Engineer: What surface of the target does the binder cover?

Analyst: Mainly the face of a helix and the neighboring strands, rich in nonpolar side chains and edged with glutamines and arginines. The target is a DUF4878 domain-containing protein from unclassified Armatimonadota, possibly just one domain of it. The structures here are models, so every effect on binding drawn from them is a prediction.

Engineer: The target sequence is: MSILTLAVFGQAQNTGPESAIRQYHQALLASPAGEDLGPVIPQQNPGATQPFNQLIGQLLRAGAQVRFGRITKQLPDATVEVAYLRPNGETWAFLYVLRREQGVWRVDVEQTARGSLNRS

The binder is a nanobody, numbered sequentially along its chain, and starts as: QVQLVETGGGLVQAGGSLRLSCAASGRDIYLYIFAWFRQAPGTEREFVALITPLGDTNYADSVKGRFVISRDNDKNMAYLQMNSLKSEDTAIYYCGAAEFSDDDDADDPSEYSYWGQGTQVTVSS

This is the structural model for those sequences.
């Protein structure tokens, strides 16, 4: 039995900020053109977030290891440190911004991109 | 929203080397593709090289093996190292920036929203 078999069966459960980020990552992998971004805050200007979505999607497709760091919750808001470790040793780090709306955590991609902890 | 300033142009002997720099200012510079284009009098802007946020590069056939593009995301800089220069490399060199996308037409100048003022490179025989 793999850990994936212990995942929620039937309905996806967005049980926390980390889960929302994992669903965002899965959506980027499943929909490379960005047609479904998973649990994100809707943007008035989708073009403002498209470059960030592209960057994260390419990091994931290139095999970056994802590491979650500090999670800070102040309902309805949260932040999560996320690092992407490329096989070539390069690390990209971001402070993800999330908001809980009607029981669902959603990634604020625009604020996440602007608050980056970017490293080469 | 993005401003670009090229430096490093000048006069150089054929066979010599020159390094161009492009300083970018603005928000979220790390999310931009940088490219170098060049233009000789009476011609259209010609693609030279590009580099993506993740460091992937592409070069025009005429410069491949001689020119190297690089970037420094901490300093918001892009560079073009030009080696083995030839007289046909004489041109005004422009730095361009475009938002990161998976568009394969990034060698087209119409894809770039921001441009620098250009820097002259003259290769003497």
């Amino acid at each position: 039995m793999s850990i994936l078999t212990l995942a929620v069966f039937g309905q996806a459960q967005n049980t926390g900020p980390e889960s929302a980020i994992r669903q965002y990552h899965q959506a980027l992998l499943a929909s490379p053109a960005g047609e479904d971004l998973g649990p994100v805050i809707p943007q008035q200007n989708p073009g403002a977030t498209q470059p960030f979505n592209q960057l994260i999607g390419q990091l994931l497709r290139a095999g970056a290891q994802v590491r979650f760091g500090r999670i800070t919750k102040q309902l309805p808001d949260a932040t999560v440190e996320v690092a992407y470790l490329r096989p070539n040793g390069e690390t990209w780090a971001f402070l993800y911004v999330l908001r809980r709306e009607q029981g669902v955590w959603r990634v604020d991609v625009e604020q996440t991109a602007r608050g980056s902890l970017n490293r080469s | 929203q993005v401003q670009l300033v090229e430096t490093g142009g000048g006069l150089v002997q054929a066979g010599g080397s020159l390094r161009l720099s492009c300083a970018a200012s603005g928000r979220d510079i790390y999310l931009y593709i940088f490219a170098w284009f060049r233009q000789a009098p009476g011609t259209e802007r010609e693609f030279v090289a590009l580099i993506t946020p993740l460091g992937d590069t592409n070069y025009a056939d005429s410069v491949k093996g001689r020119f190297v593009i690089s970037r420094d995301n901490d300093k918001n800089m892009a560079y073009l190292q030009m080696n083995s220069l030839k007289s046909e490399d004489t041109a005004i060199y422009y730095c361009g920036a475009a938002e990161f996308s998976d568009d394969d037409d990034a060698d087209d100048p119409s894809e770039y929203s921001y441009w620098g003022q250009g820097t002259q490179v003259t290769v003497s025989s």

How do they meet?

Analyst: Through all three binding loops. In CDR1, R27 lies against target R114, Y30 touches both helix and strands, and L31 rests on target P51, F52 and L55. L54 in CDR2 sits between the helix and target W92. In CDR3, E99, F100 and D102 line the helix. This design is our first reference, and any design that outperforms the reference replaces it.

Engineer: What does F100->P in CDR3 do?

Analyst: It underperforms the reference in silico. F100 lays its ring across target P51, Q54, L55 and Q58, whereas the proline design has no reliable modeled pose. Proline has far less reach and constrains the backbone, and either could matter.

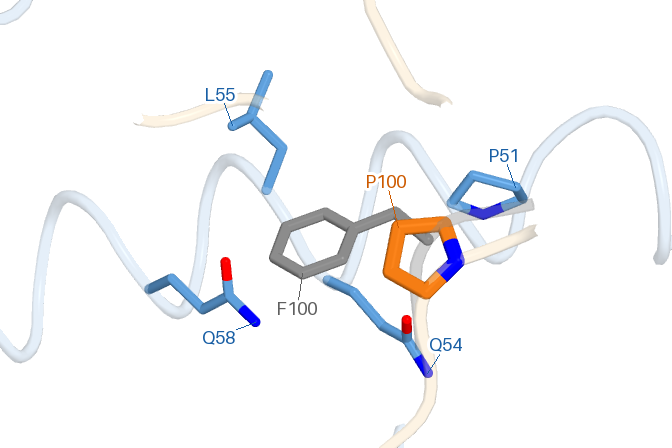
F100->P beside target P51, Q54, L55 and Q58, with the old side chain in gray, the new one in orange and target residues in blue. Dashes in these pictures mark polar contacts in a single prediction; only those that persist from model to model count as bonds in the text.

Engineer: And F100->H?

Analyst: This design underperforms by a wide margin, and its placement on the target is uncertain. Histidine is aromatic, but smaller and more polar than phenylalanine. I infer that a ring alone is insufficient, and that this helix face favors a broad nonpolar surface. F100 stays for now.

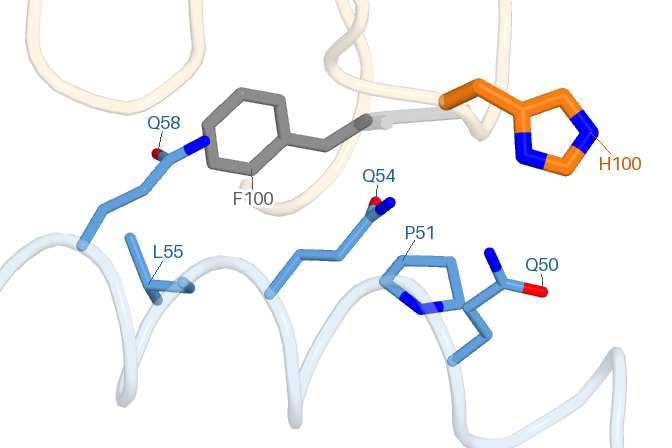
F100->H with target Q50, P51, Q54, L55 and Q58.

Engineer: How does D28->L in CDR1 fare?

Analyst: It outperforms the reference in silico. The aspartate only grazes target A113 and R114, while leucine packs against both and reaches A48. Two alanines and the carbon stem of an arginine plausibly suit a hydrophobic neighbor better than a short, charged one. Binder Y30 loses its contact with target S116, but the design comes out ahead, and L28 is carried forward.

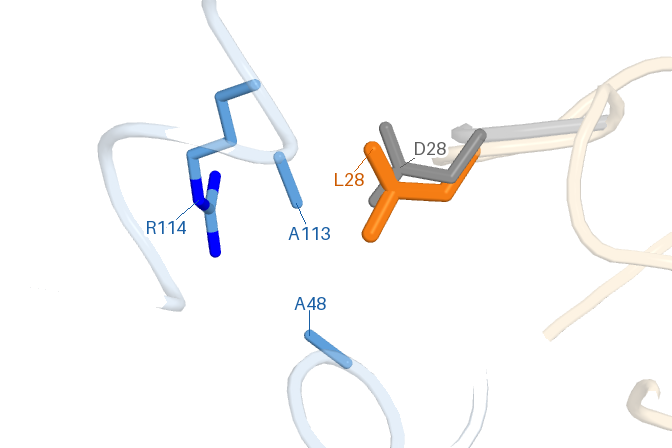
D28->L with target A48, A113 and R114.

Engineer: What about F100->Y on that background?

Analyst: In silico, tyrosine outperforms phenylalanine. In the L28 reference, F100 contacts target Q54, L55 and Q58; Y100 covers P51, Q54 and L55 instead. Elsewhere, binder Y30 regains target S116, binder E99 meets target G47, and framework N73 forms a backbone hydrogen bond with target R119. Tyrosine keeps the broad ring, which may now sit better on the helix, though the benefit could be spread over these adjustments. Y100 joins the reference.

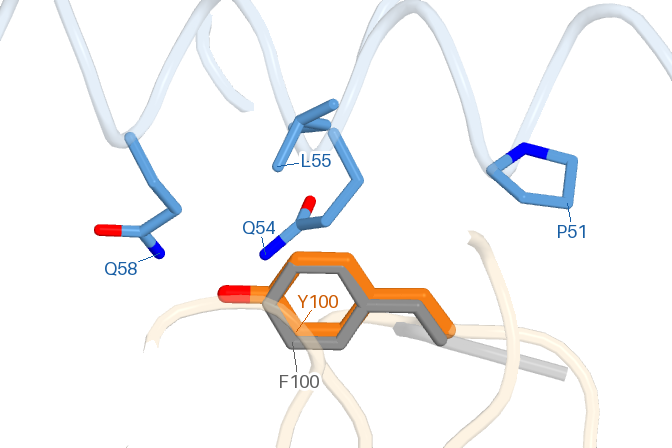
F100->Y with target P51, Q54, L55 and Q58.

Engineer: What happens next door with S101->Q?

Analyst: The design underperforms. Serine hardly reaches target Q54, and the longer glutamine merely brushes Q50 and Q54. Binder D102 gains a hydrogen bond to target Q58, but Y100 comes off target P51. That lost packing may be the cost, with little gained at position 101 to offset it.

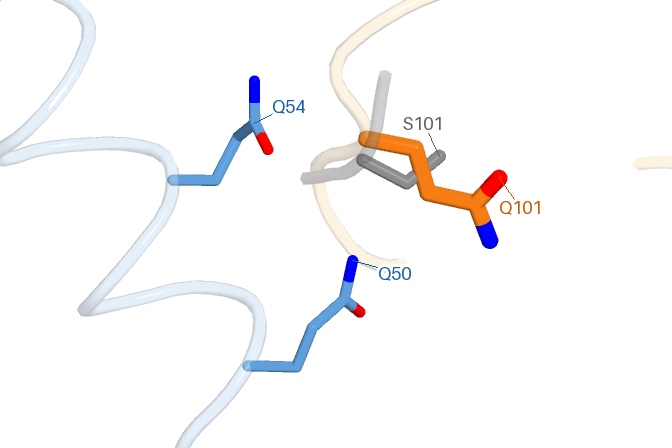
S101->Q with target Q50 and Q54.

Engineer: Over in CDR2, what does L54->M give?

Analyst: A design that underperforms heavily in silico. Binder L54 nestles among target L55, Q58, L59, R86 and W92, with a backbone hydrogen bond to R86. Methionine keeps L55, Q58 and R86 but loses L59, W92 and that bond. New contacts from binder Y100 to target Q58, and a salt bridge from binder D102 to target R61, do not compensate. Both side chains are hydrophobic, so leucine's branched shape is probably what fits.

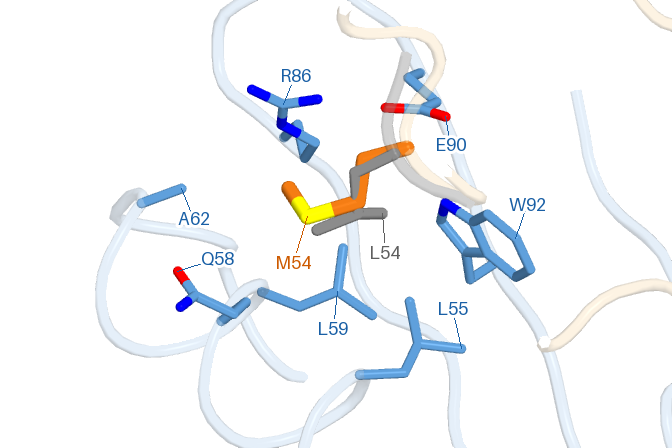
L54->M with target L55, Q58, L59, R86 and W92.

Engineer: And L54->F?

Analyst: It also underperforms by a lot. Phenylalanine touches target L55, Q58, L59 and W92, but gives up both the packing and the hydrogen bond with R86. The whole pose shifts, separating binder L28 from target A48, Y30 from target L55 and N73 from target R119. The ring seems to be accommodated only by disturbing contacts elsewhere.

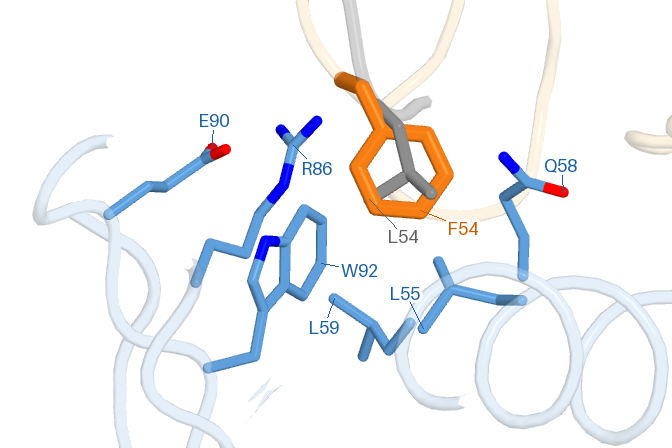
L54->F with target L55, Q58, L59, R86 and W92.

Engineer: How does the adjacent substitution, P53->Y, turn out?

Analyst: It underperforms the reference severely in silico. Binder P53 has only marginal contact with target L55 and W92, and with tyrosine there is no trustworthy pose to inspect. Those slight contacts do not explain the drop. Proline may shape the loop that presents binder L54, or there may be no room for a larger side chain.

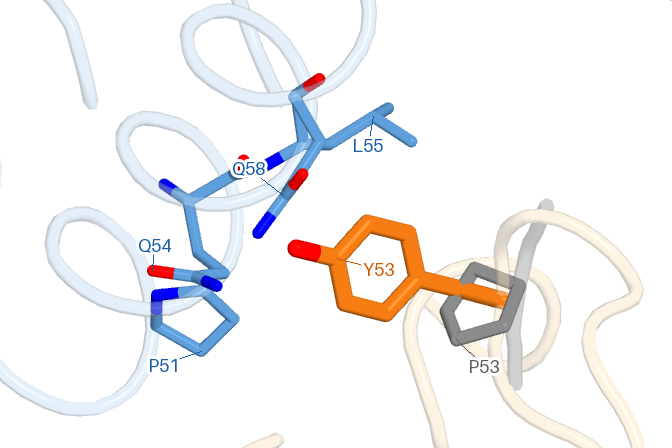
P53->Y, overlaid on the reference pose, with target P51, Q54, L55 and Q58.

Engineer: What about S101->R?

Analyst: In silico, it roughly matches the reference. Like glutamine, arginine only skims target Q50 and Q54. Binder N73 loses its bond to target R119 and E99 slips off target G47, without an evident penalty. Since this long side chain is tolerated, size alone cannot explain the glutamine result. S101 remains.

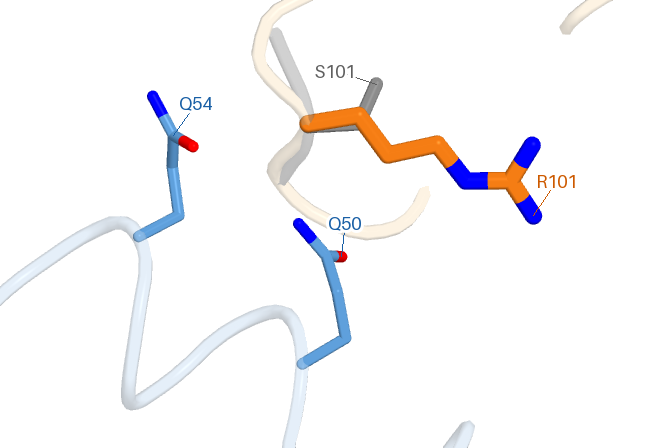
S101->R with target Q50 and Q54.

Engineer: Back in CDR1, what is the effect of Y30->I?

Analyst: The design underperforms sharply. In the reference, Y30 packs against target L55, W92, F94, S116 and R119 and hydrogen-bonds to the backbone of A113. With isoleucine, the binder has no dependable placement. Isoleucine is hydrophobic but lacks the reach, flat ring and hydroxyl that probably let tyrosine tie these parts of the target together.

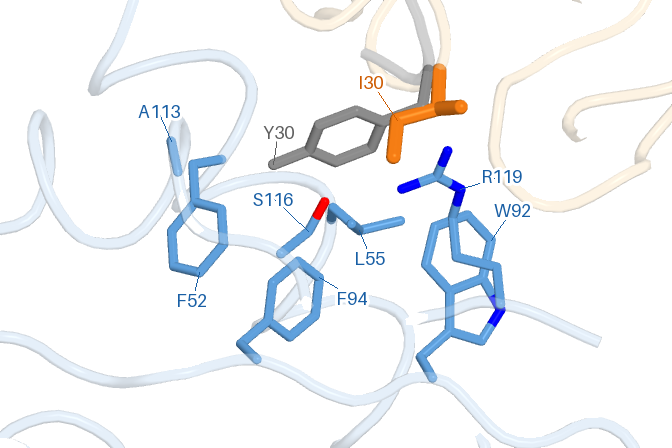
Y30->I, superimposed on the reference pose, with target L55, W92, F94, A113, S116 and R119.

Engineer: And the charge reversal R27->D?

Analyst: That one outperforms the reference in silico. Binder R27 puts a positive charge close to target R114, and aspartate turns the pairing into a salt bridge. Replacing repulsion with attraction is the likely reason. The bond from binder N73 to target R119 disappears, so an improvement evidently does not require it. The reference now carries D27, L28 and Y100.

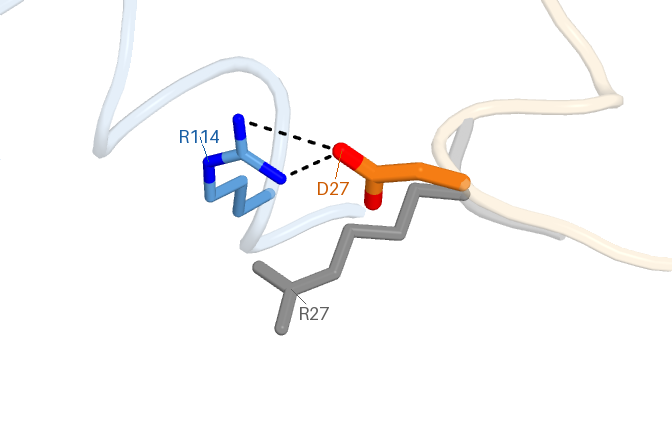
R27->D with target R114.

Engineer: Where does Y100->Q land?

Analyst: Far behind: it underperforms, and no convincing pose emerges. Y100 covers target P51, Q54 and L55, and glutamine offers a flexible polar chain in place of that flat surface. Together with proline and histidine, this suggests that the position needs a large, mostly nonpolar ring.

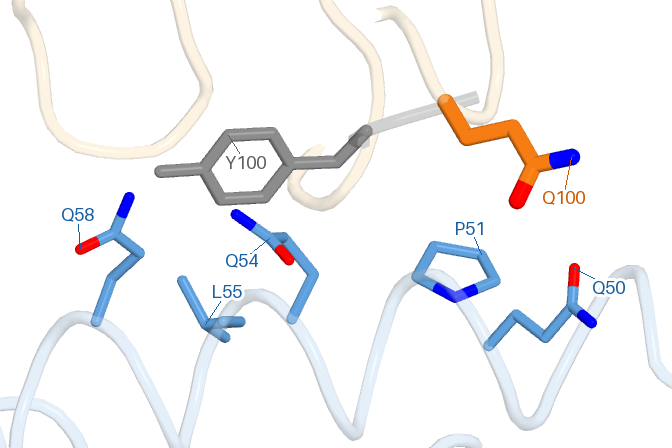
Y100->Q, placed on the reference pose, with target Q50, P51, Q54, L55 and Q58.

Engineer: What does L31->G do in CDR1?

Analyst: Glycine underperforms leucine by a large margin in silico. Binder L31 sits against target P51, F52 and L55, a wholly nonpolar cluster. Without it, the model cannot settle on a credible complex. Removing the side chain probably leaves that cluster uncovered, and glycine may also loosen the loop.

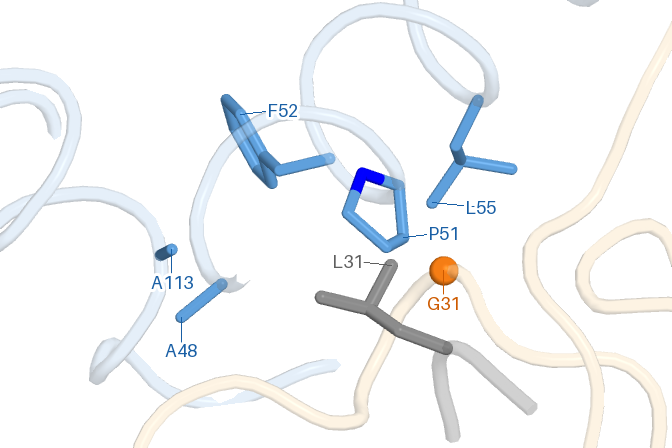
L31->G with target A48, P51, F52, L55 and A113.

Engineer: How about Y30->L?

Analyst: This design underperforms badly too. Tyrosine's contacts with target L55, W92, F94 and S116 and its bond to the A113 backbone give way to an uncertain pose. Leucine branches differently from isoleucine yet fares similarly, which suggests that an aliphatic side chain cannot stand in for this tyrosine.

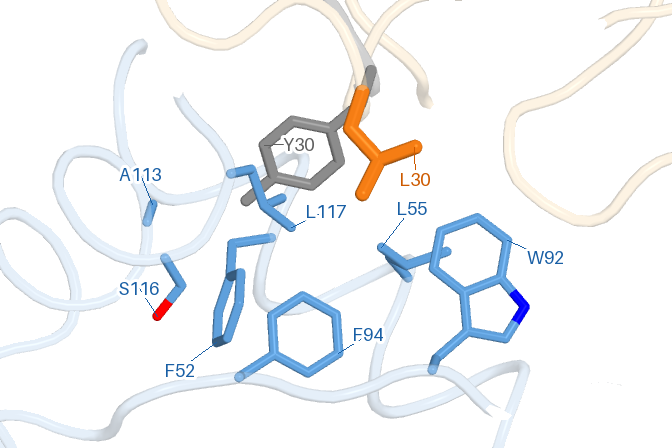
Y30->L with target F52, L55, W92, F94, A113 and S116.

Engineer: What comes of E99->K in CDR3?

Analyst: The two designs are about level in silico. Both glutamate and lysine pack on target G47 and P51, and lysine adds a hydrogen bond to the G47 backbone. Binder N73 also packs on target R119 and regains its bond there. Charge seems to matter little at 99, perhaps because neither target neighbor is charged, and extra contacts do not guarantee an advantage. The reference keeps E99.

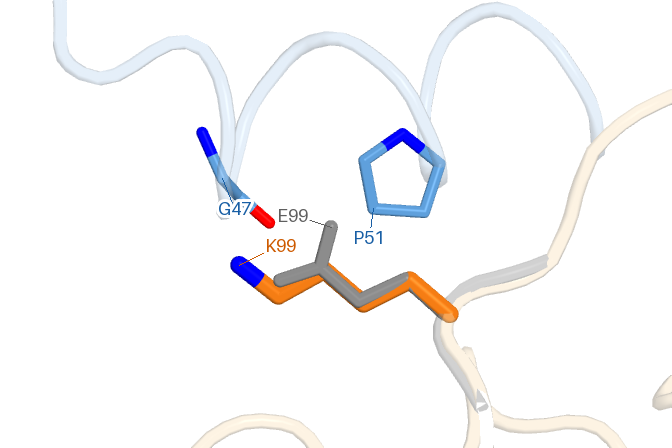
E99->K with target G47 and P51.

Engineer: And P53->I in CDR2?

Analyst: It greatly underperforms the reference. Proline's light touch on target L55 and W92 is again replaced by a complex too uncertain to interpret. Isoleucine is much smaller than tyrosine, so I lean toward a role for proline in loop shape, although crowding remains possible for both.

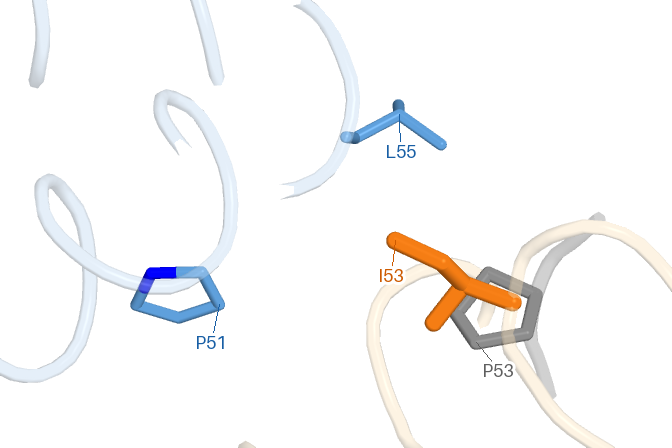
P53->I, overlaid on the reference pose, with target P51 and L55.

Engineer: What does the model make of Y30->N?

Analyst: In silico, it underperforms by a long way. Asparagine touches only target L117, giving up tyrosine's packing on L55, W92, F94 and S116 and its bond to A113. Binder L31 loses target L55, L54 loses target Q58, and E99 loses target G47. In exchange, binder P53 meets target L55, and binder D56 and D102 form salt bridges with target R86 and R61, respectively. Those gains apparently cannot replace the central packing. With neither polar nor aliphatic replacements sufficing, tyrosine's ring, its hydroxyl or both seem important.

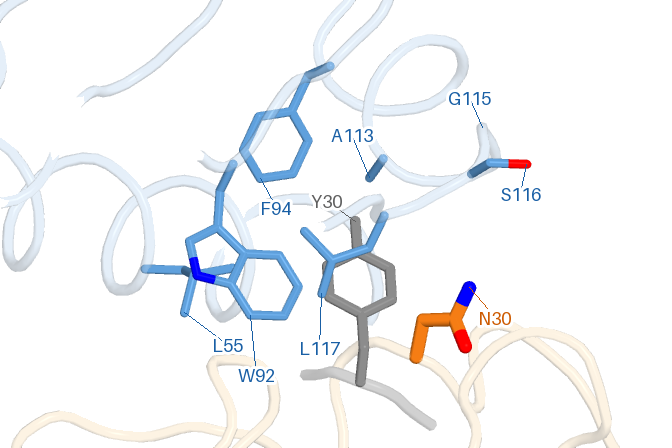
Y30->N with target L55, W92, F94, A113, S116 and L117.

Engineer: How does L54->F behave now that D27 is present?

Analyst: It underperforms here as well, though less drastically. Phenylalanine again keeps target L55, Q58, L59 and W92 while losing the packing and backbone bond with R86. Binder Y30 leaves target L55 and Y100 leaves target P51, while D102 gains the salt bridge to target R61. Every replacement of L54 loses that R86 bond, so leucine may seat the loop at the right depth to form it.

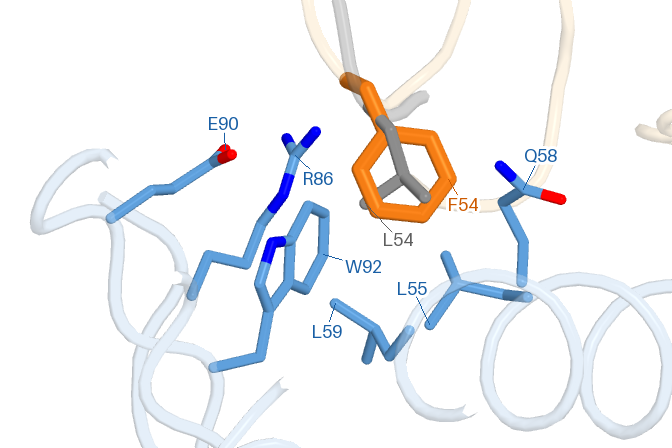
L54->F in the D27 background, with target L55, Q58, L59, R86 and W92.

Engineer: Which design is best overall?

Analyst: The one with R27->D/D28->L/F100->Y. It far outperforms the starting design in silico, and its interface is predicted with confidence, including a contact between framework D74 and target S120.

Its sequence is: QVQLVETGGGLVQAGGSLRLSCAASGDLIYLYIFAWFRQAPGTEREFVALITPLGDTNYADSVKGRFVISRDNDKNMAYLQMNSLKSEDTAIYYCGAAEYSDDDDADDPSEYSYWGQGTQVTVSS

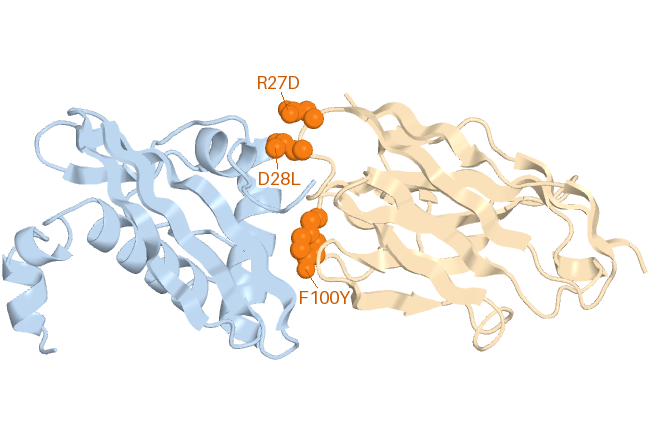
The whole final complex, with the target in pale blue, the binder in pale orange and the R27->D/D28->L/F100->Y side chains as orange spheres.

Engineer: So what does this target want from a binder?

Analyst: The predictions favor close, well-shaped packing around target L55, which binder positions 30, 31, 54 and 100 all touch. That means tyrosine at 30 to reach target W92, F94 and the A113 backbone, and leucine at 31 against P51 and F52. Position 54 favors leucine with its backbone bond to target R86, and position 100 a broad aromatic ring, preferably tyrosine. At the edge, they favor aspartate at 27 opposite target R114, and a hydrophobic leucine at 28 over A48 and A113.

Proline is best kept at 53 despite its slight contact. Position 99 tolerates lysine and 101 tolerates arginine, though glutamine there fares worse. The predictions argue against a positive charge at 27, smaller or nonaromatic residues at 30 and 100, glycine at 31, methionine or phenylalanine at 54, and trading central packing for peripheral salt bridges.